# Side-chain substitutions in a minibinder against a peptidase C39-like protein

The target was a peptidase C39-like domain-containing protein, and the sequence used may represent a single domain of it.

Target sequence: MNFRKTFSFSVFALIFTLSFVTQAYAASTDLPSYPIAKQEKDEWCWAAVSSSVLKFMASKNVYQCDFVKKVKSTSSCANVSASTVEAQSGMHDYGVSSNYYSGNLNVAQVKSQIDGGRPVYVSWKWNSPTALVGHAVAIYGYSNTPTYTYYMHYLDPWDGVKTSMEYSKFNGGTGAERTWRWGLKDFWHYQ

The binder was a 92-residue minibinder with this starting sequence: MLKLTKALYEELEEKFGGSDSSYTIEAFEEDGIDIIEVLLLYDGYLFTIRITRDKKGVQFISVKASRYASEELFHEAMDFGEIAKRHVFELQ

This is the structural model for those sequences.
């Protein structure tokens, strides 16, 4: 008695061909060769970030001490902080203009800046009640996981490294370690 | 023509009128450059705010303080400048 089993494989093959797998991609975009800059004095995060922006946007090698002297209108390289507004004015004096922004930027806004060839100057407030000063960093890129978790790629002048942080932690807010409070965007080499 | 409108002064009063502040504002054109000049006395600090729009339409706000001022005071002075810029350059 010959039993022919002839039906099991054709139906499964037909069902399998109608499945589209949409693949999400991990992706990464960085400004090419964005410079490192380590702050040369404890309060000079603003000078180091500004130096990196001037190097990237205008190919200008501006020493941090010279930037401090220009911004503070002084002959000394004192270990002093400066506001984001003062850093903006200093970079403008070196031929790089920008727009001041209040609050944070969302991921789409960061992508627009980076994809347009521009870093983002970020001012953080430390949310610790004992913190006396904030910190400045420069976003130079971004990446995402296949599930669209975004990472900011940034220069931290504290140790002079290019590193990354998940957007939610980078942005922070009330109850977090930090708050992204304001900064500079739309950098443009005009002179 | 650059105008200092009632709406400008109303917004400035709403945002700064409850603080220890006084200011002067001038708006004029010189050699194709639109200029707003502000002297702002705010919380005991004197800020000089100069806002320009050049012939290419590039806008810039310069803020200088007479002495050391906090990041927060500079932010308030910049906010003042942004209000003036918007009313004089954008809302005419």
């Amino acid at each position: 008695m010959n039993f022919r089993k002839t039906f099991s494989f054709s139906v499964f093959a037909l069902i399998f061909t109608l499945s589209f797998v949409t693949q999400a991609y991990a992706a990464s975009t960085d400004l090419p060769s964005y410079p490192i800059a380590k702050q040369e004095k404890d309060e000079w995060c603003w000078a180091a970030v500004s130096s990196s922006v001037l190097k990237f946007m205008a190919s200008k090698n501006v020493y941090q001490c010279d930037f401090v002297k220009k911004v503070k209108s002084t002959s000394s390289c004192a270990n002093v902080s400066a506001s984001t507004v003062e850093a903006q004015s200093g970079m403008h004096d070196y031929g790089v203009s920008s727009n001041y922004y209040s609050g944070n930027l969302n991921v789409a806004q960061v992508k627009s800046q980076i994809d347009g060839g521009r870093p983002v100057y970020v001012s953080w407030k430390w949310n610790s009640p004992t913190a006396l000063v904030g910190h400045a960093v420069a976003i130079y890129g971004y990446s995402n996981t296949p599930t669209y978790t975004y990472y900011m790629h940034y220069l931290d002048p504290w140790d002079g490294v290019k590193t990354s942080m998940e957007y939610s932690k980078f942005n922070g807010g009330t109850g977090a370690e930090r708050t992204w409070r304001w900064g500079l965007k739309d950098f443009w080499h005009y002179q | 023509m650059l105008k200092l409108t009632k709406a400008l002064y109303e917004e400035l009063e709403e945002k700064f009128g409850g603080s220890d502040s006084s200011y002067t504002i001038e708006a004029f054109e010189e050699d194709g450059i639109d200029i707003i000049e502000v002297l702002l006395l705010y919380d005991g600090y004197l800020f000089t705010i100069r806002i320009t729009r050049d012939k290419k339409g590039v806008q810039f706000i310069s803020v200088k303080a007479s002495r050391y001022a906090s990041e927060e005071l500079f932010h308030e002075a910049m906010d003042f400048g942004e209000i003036a810029k918007r009313h004089v350059f954008e809302l005419q």

The site on the target combined a helix, bearing Thr84, Val85, Glu86, Gln88, Ser89 and His92, with strand residues including Tyr100, Ser102, Ser123, Arg181 and Trp182. Loop residues such as Ser83 and Trp188 also contributed. Nothing here was measured experimentally: all structures and effects on binding are computational predictions.

The starting binder met this surface with its fourth strand and second helix. The strand supplied Val58, Phe60 and Val63, and the helix supplied Phe74, His75 and Met78. On the same helix, Glu71 and Glu72 formed salt bridges with target Arg181, and Glu71 also made hydrogen bonds to target Thr84, Ser123 and Trp182. Each substitution was made in the best binder so far, called the reference, and judged against it.

1. Tyr68Glu raised predicted affinity above that of the starting design. The tyrosine, in a binder loop, had only grazed target Lys72, whereas glutamate formed a salt bridge with it. This polar contact apparently outweighed any repulsion from the nearby target Glu86. The variant became the reference.

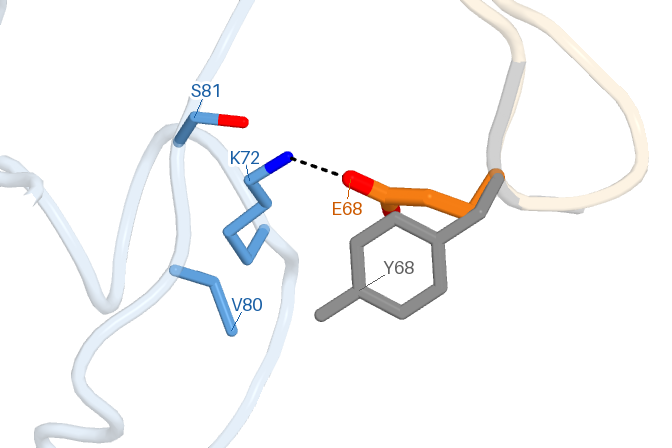
Tyr68Glu, with the old side chain in gray, the new one in orange, and target Lys72, Val80 and Ser81 in blue. Each close-up shows one of several predicted models, with close polar atoms joined by dashes; a bond that most other predictions lack is treated as absent in the text.

2. His75Ile gave much lower predicted affinity and was dropped. In the reference, this histidine on the second helix hydrogen-bonded to target Tyr100 and lay against both Tyr100 and Trp182. The variant could not be placed reliably on the target. Isoleucine has neither a flat ring nor a polar group, so it probably could not reproduce those interactions.

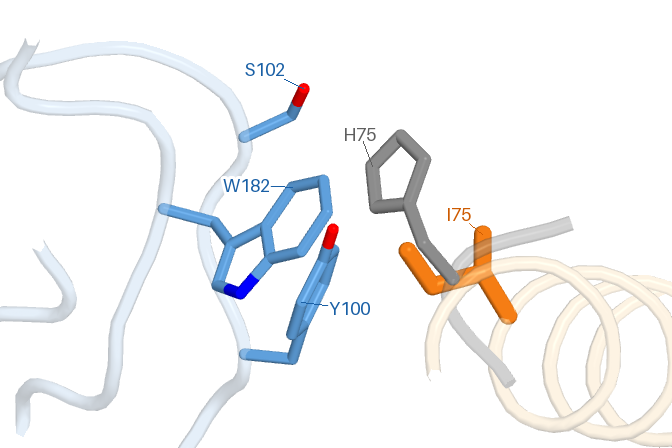
His75Ile beside target Tyr100, Ser102 and Trp182.

3. With Glu68Met, predicted affinity was lower, so glutamate stayed. The salt bridge to target Lys72 disappeared, and methionine only brushed target Val80 and Ser81. Removing the negative charge near target Glu86 evidently did not compensate, which suggested that a polar partner for the lysine mattered more.

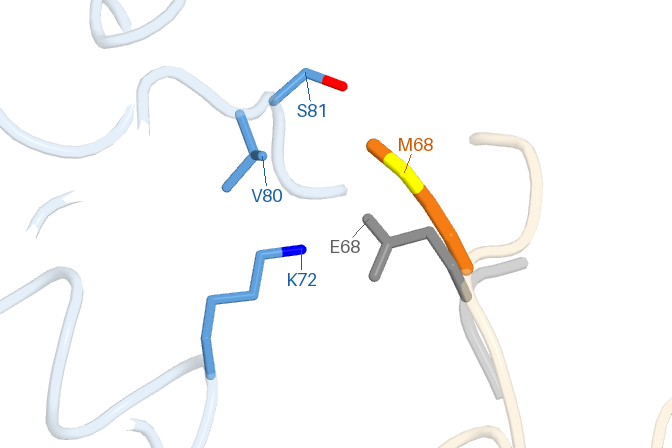
Glu68Met with target Lys72, Val80 and Ser81.

4. Phe74Thr lowered predicted affinity sharply and was not kept. From the second helix, the phenylalanine ring had rested across target Ser83, Val85 and Glu86. No dependable binding arrangement emerged for the variant, but a small, partly polar threonine would be unlikely to cover the same surface.

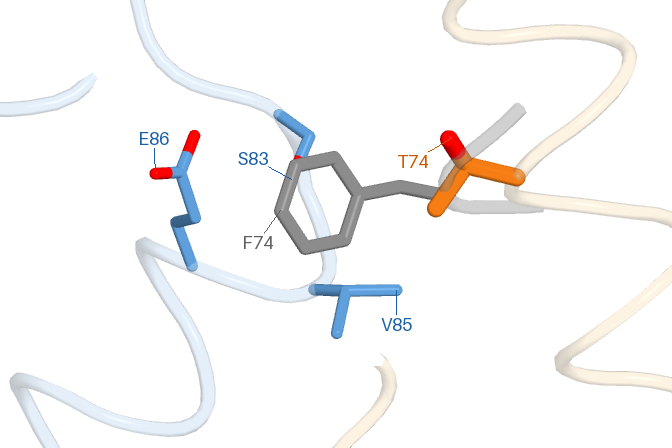
Phe74Thr near target Ser83, Val85 and Glu86.

5. For Ser62Leu, predicted affinity was far lower, and the reference stood. Serine and leucine at this position on the fourth strand each made only glancing contact with target Ser89. The contacts therefore did not explain the loss.

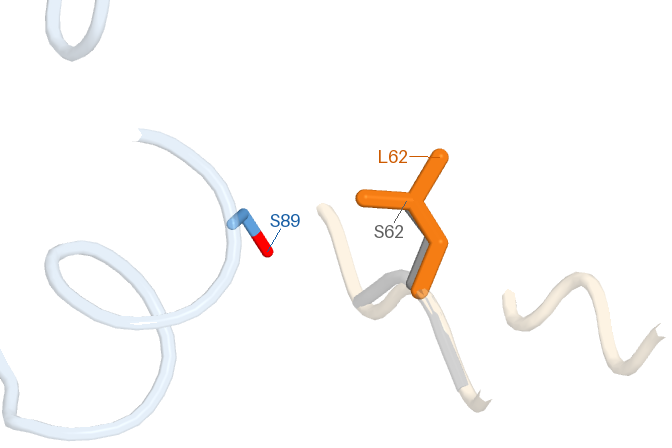
Ser62Leu next to target Ser89.

6. His75Asn led to much lower predicted affinity and was set aside. Asparagine can sometimes replace a histidine hydrogen bond, but it lacks the ring that had pressed against target Tyr100 and Trp182. The modelled complex was too uncertain to interpret, although the outcome suggested that polarity alone was insufficient here.

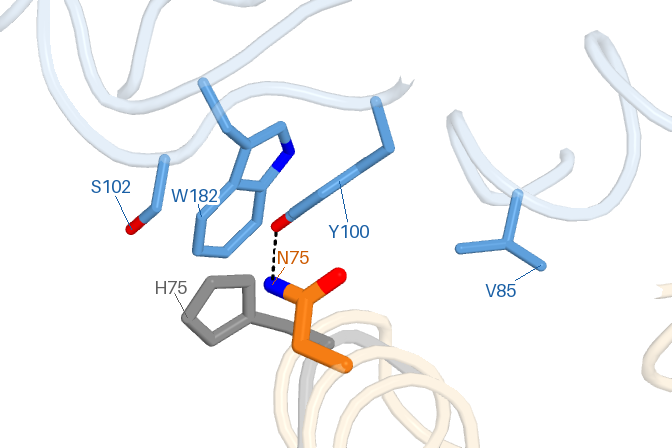
His75Asn among target Val85, Tyr100, Ser102 and Trp182.

7. After Phe74Asn, predicted affinity was far lower, and phenylalanine was retained. Asparagine still met target Ser83 and Val85 but no longer lay against Glu86. An amide is also a poor partner for the methyl groups of a valine. Together with the threonine result, this pointed to a need for a broad nonpolar side chain.

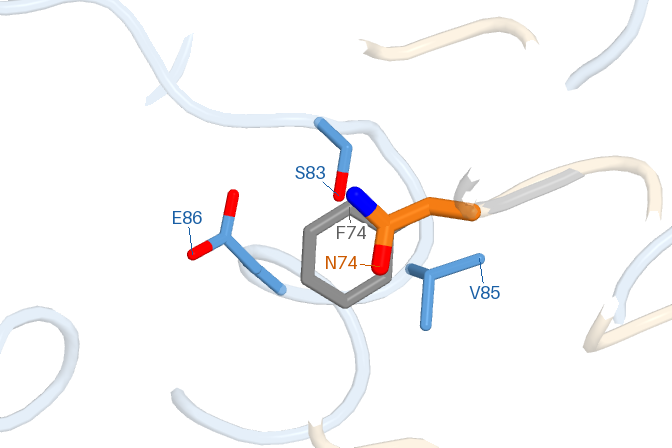
Phe74Asn with target Ser83, Val85 and Glu86.

8. His75Glu made predicted affinity much lower and was discarded. The variant's position on the target was unresolved. Glutamate probably lost the ring packing against target Tyr100 and Trp182, and removing water from a carboxylate beside these aromatic residues may have added a further cost.

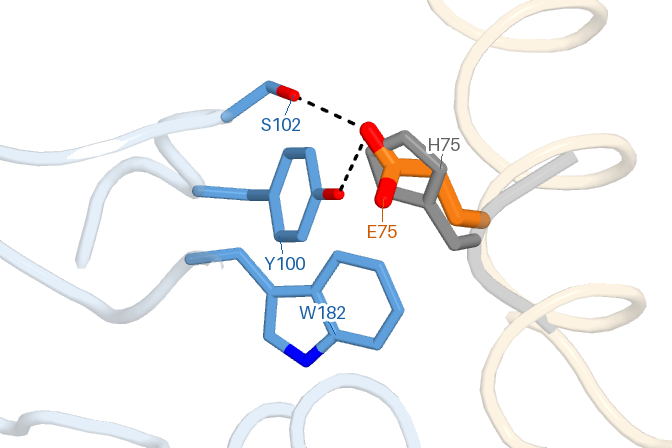
His75Glu near target Tyr100, Ser102 and Trp182.

9. His75Leu lowered predicted affinity, and the reference was unchanged. Leucine contacted target Val85 and Tyr100 but gave up the hydrogen bond to Tyr100 and the packing against Trp182. The binder also shifted: its Val63 backbone gained a hydrogen bond to target Ser89, and its Lys64 a salt bridge with target Asp93. Meanwhile, binder Glu71 lost a hydrogen bond to target Thr84, and binder Glu68 left target Lys72 and Glu86 to lie near Glu43. The new interactions apparently did not repay those lost.

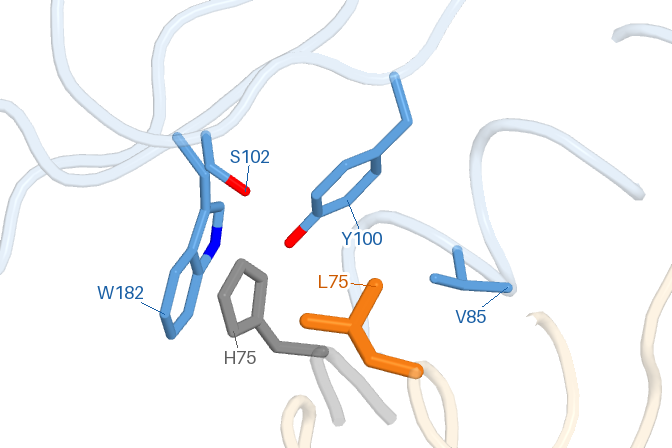
His75Leu with target Val85, Tyr100, Ser102 and Trp182.

10. Phe60Thr resulted in far lower predicted affinity and was not carried forward. This phenylalanine on the fourth strand had lain against Gln88 and His92 of the target helix. The variant yielded no trustworthy model of the complex, but threonine was probably too short to fill the space left by the ring.

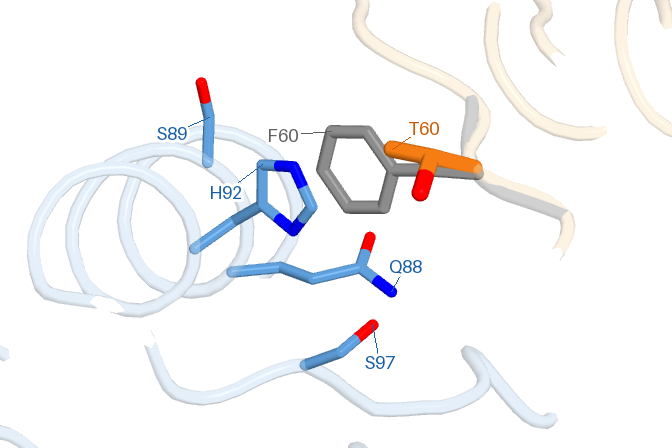
Phe60Thr, overlaid on the pose of the earlier design, with target Gln88, Ser89, His92 and Ser97.

11. With Phe60Asp, predicted affinity was much lower, so phenylalanine remained. Aspartate kept contact with target His92 but lost it with Gln88. A short, charged side chain seemed a poor replacement for a ring that spanned neighboring turns of the target helix.

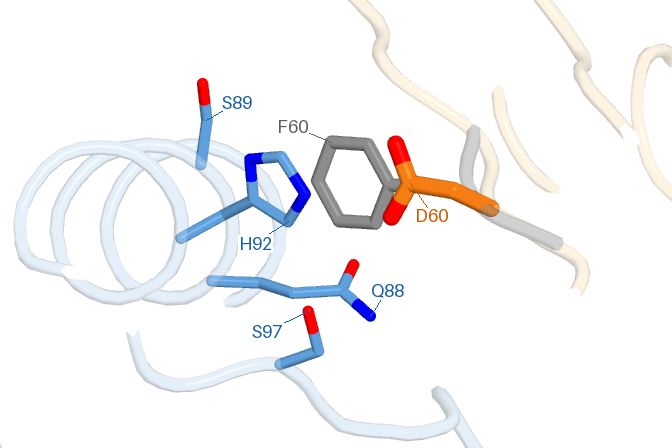
Phe60Asp beside target Gln88, Ser89, His92 and Ser97.

12. Met78Leu greatly lowered predicted affinity and was rejected. Methionine had extended from the second helix to target Val85 and Tyr100, whereas the leucine variant could not be positioned with any certainty. Both residues are hydrophobic and similar in size, so shape was the likely difference. A flexible, unbranched chain may fit where a forked one cannot.

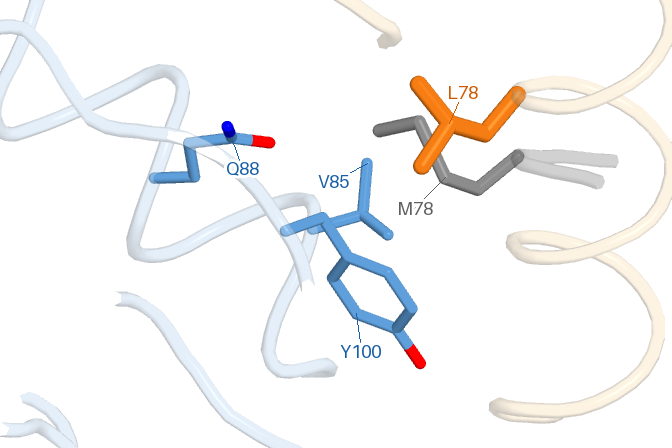
Met78Leu among target Val85, Gln88 and Tyr100.

13. Asp79Met gave higher predicted affinity. Aspartate, on the second helix, had made no lasting contact with the target. Methionine settled against target Tyr100 and Ser102, and binder His75, one turn away, also picked up contact with Ser102. The longer, nonpolar side chain probably extended the packed surface around the tyrosine. This variant, carrying Tyr68Glu + Asp79Met, became the reference.

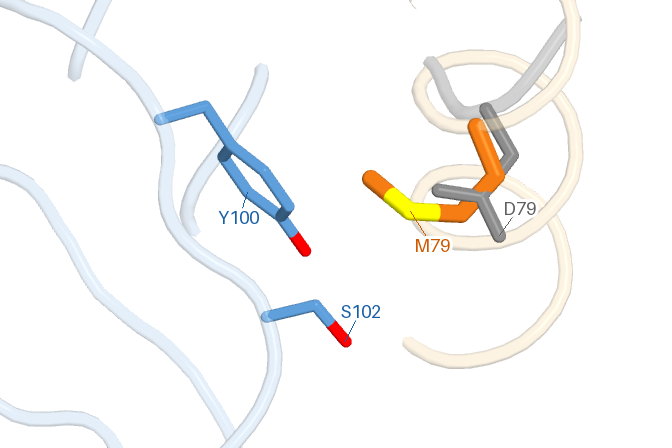
Asp79Met next to target Tyr100 and Ser102.

14. Glu68Gln left predicted affinity essentially unchanged, and the reference kept glutamate. Glutamine replaced the salt bridge to target Lys72 with a hydrogen bond and also bonded to the backbone of target Ser81. Elsewhere, binder Phe60 gained contact with target Ser89 and binder Glu71 a hydrogen bond to target Ser123, while binder Met79 lost contact with target Ser102. A charge at position 68 thus appeared dispensable, perhaps because the amide still engaged the lysine without repelling target Glu86.

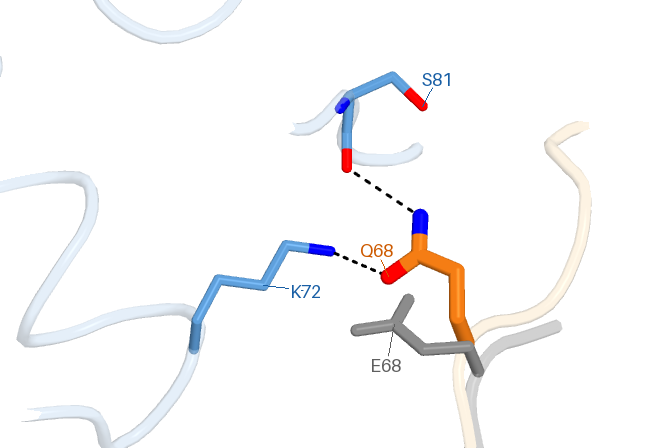
Glu68Gln with target Lys72 and Ser81.

15. For Val63Ala, predicted affinity was lower, and valine stayed. Valine on the fourth strand had sat against target Val85, whereas alanine only skimmed target Val85 and Ser89. Trimming the side chain probably loosened the hydrophobic cluster that it formed with binder Phe74 and Met78 around the target valine.

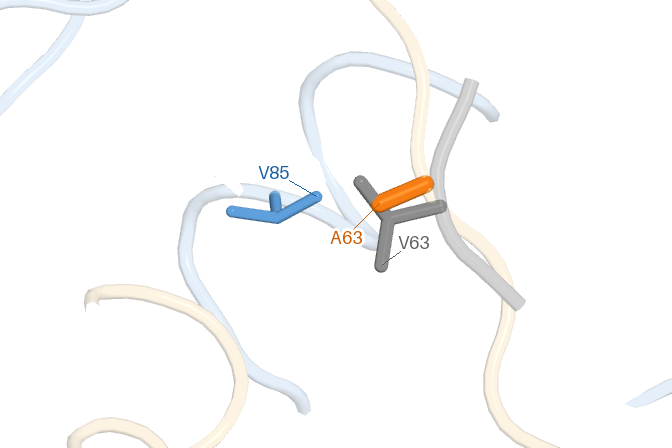
Val63Ala beside target Val85.

16. Phe60Gln produced lower predicted affinity and was not adopted. Glutamine lay against target His92 and hydrogen-bonded to it, but the contact with target Gln88 was lost. Its length and hydrogen bond may explain why the penalty was milder than those of threonine and aspartate, although they were tested in an earlier reference.

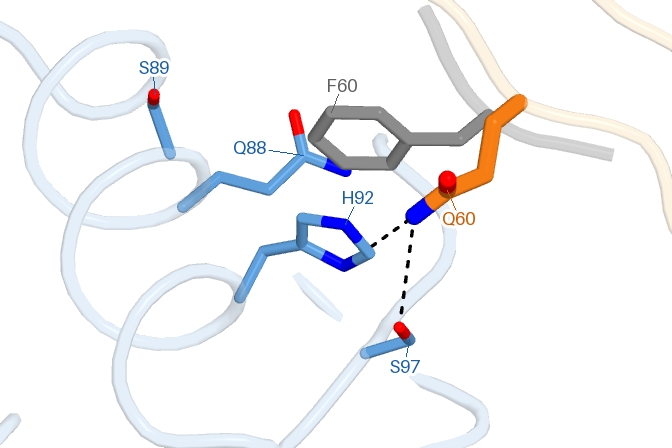
Phe60Gln near target Gln88, Ser89, His92 and Ser97.

17. With Val58Ile, predicted affinity was about the same, and the reference was retained. Either side chain at this position on the fourth strand rested on target Trp188. The extra carbon found no new partner, suggesting that valine already supplied the useful hydrophobic contact.

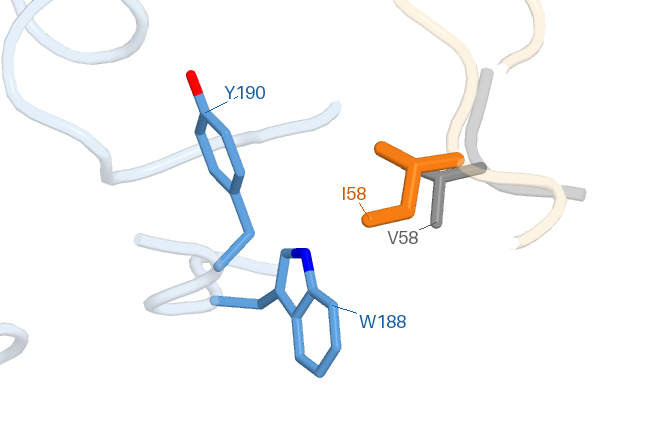
Val58Ile with target Trp188 and Tyr190.

18. His75Leu, now made in the reference containing Met79, gave far lower predicted affinity and was dropped. Leucine still touched target Tyr100 but lost the hydrogen bond to it and the packing against Ser102 and Trp182. The binder moved, bringing its Phe60 and the backbone of its Val63 into contact with target Ser89. Binder Glu71 exchanged a hydrogen bond to target Thr84 for simple packing and no longer lay against target Arg181. The penalty exceeded that in trial 9, possibly because the benefit of Met79 depended partly on the neighboring histidine.

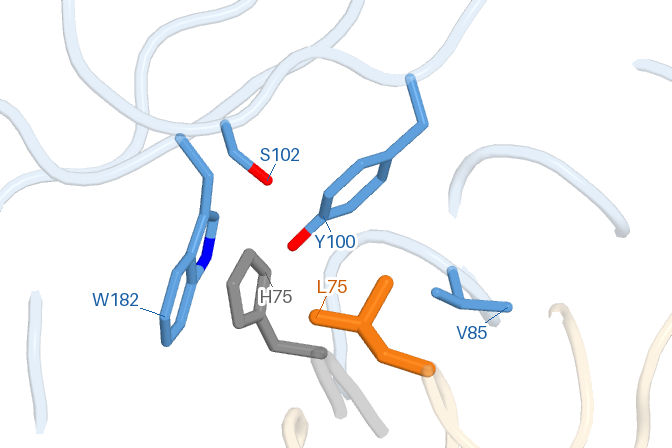
His75Leu among target Val85, Tyr100, Ser102 and Trp182.

The best design in the series was the variant from trial 13, Tyr68Glu + Asp79Met. Its predicted affinity was much higher than that of the starting design, and its interface was modelled with confidence.

Final sequence: MLKLTKALYEELEEKFGGSDSSYTIEAFEEDGIDIIEVLLLYDGYLFTIRITRDKKGVQFISVKASREASEELFHEAMMFGEIAKRHVFELQ

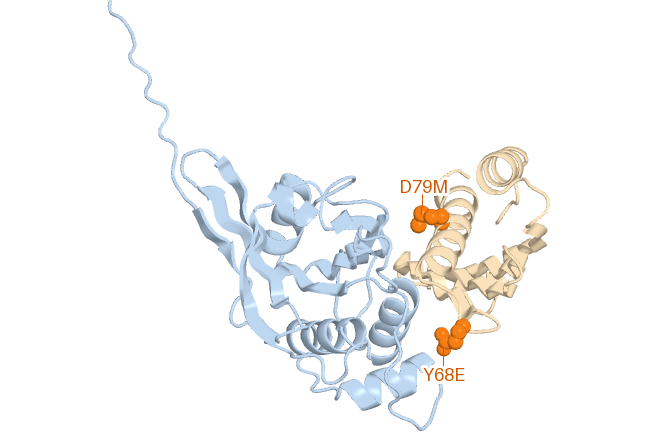
The whole final complex, with the target in pale blue, the binder in pale orange, and the substituted side chains Glu68 and Met79 as orange spheres.

Against this target, the predictions favored a closely packed interface supported by polar contacts. On the binder's second helix, they preferred an aromatic ring at position 74 against target Ser83, Val85 and Glu86. At position 75 they preferred histidine, which combined a hydrogen bond to target Tyr100 with packing against Trp182. Flexible methionines at positions 78 and 79 completed the surface around that tyrosine. On the fourth strand, they favored phenylalanine at 60 against target Gln88 and His92, valine at 63 against target Val85, and either valine or isoleucine at 58 against target Trp188.

At binder position 68, the predictions favored a polar partner for target Lys72, with glutamate and glutamine serving about equally. Binder Glu71 and Glu72 paired with target Arg181 in the final model, but neither was substituted, so their contribution remained untested. The predictions argued against smaller or polar replacements for the phenylalanines, aliphatic, amide or acidic residues at 75, alanine at 63, tyrosine or methionine at 68, aspartate at 79, and leucine at 62 or 78.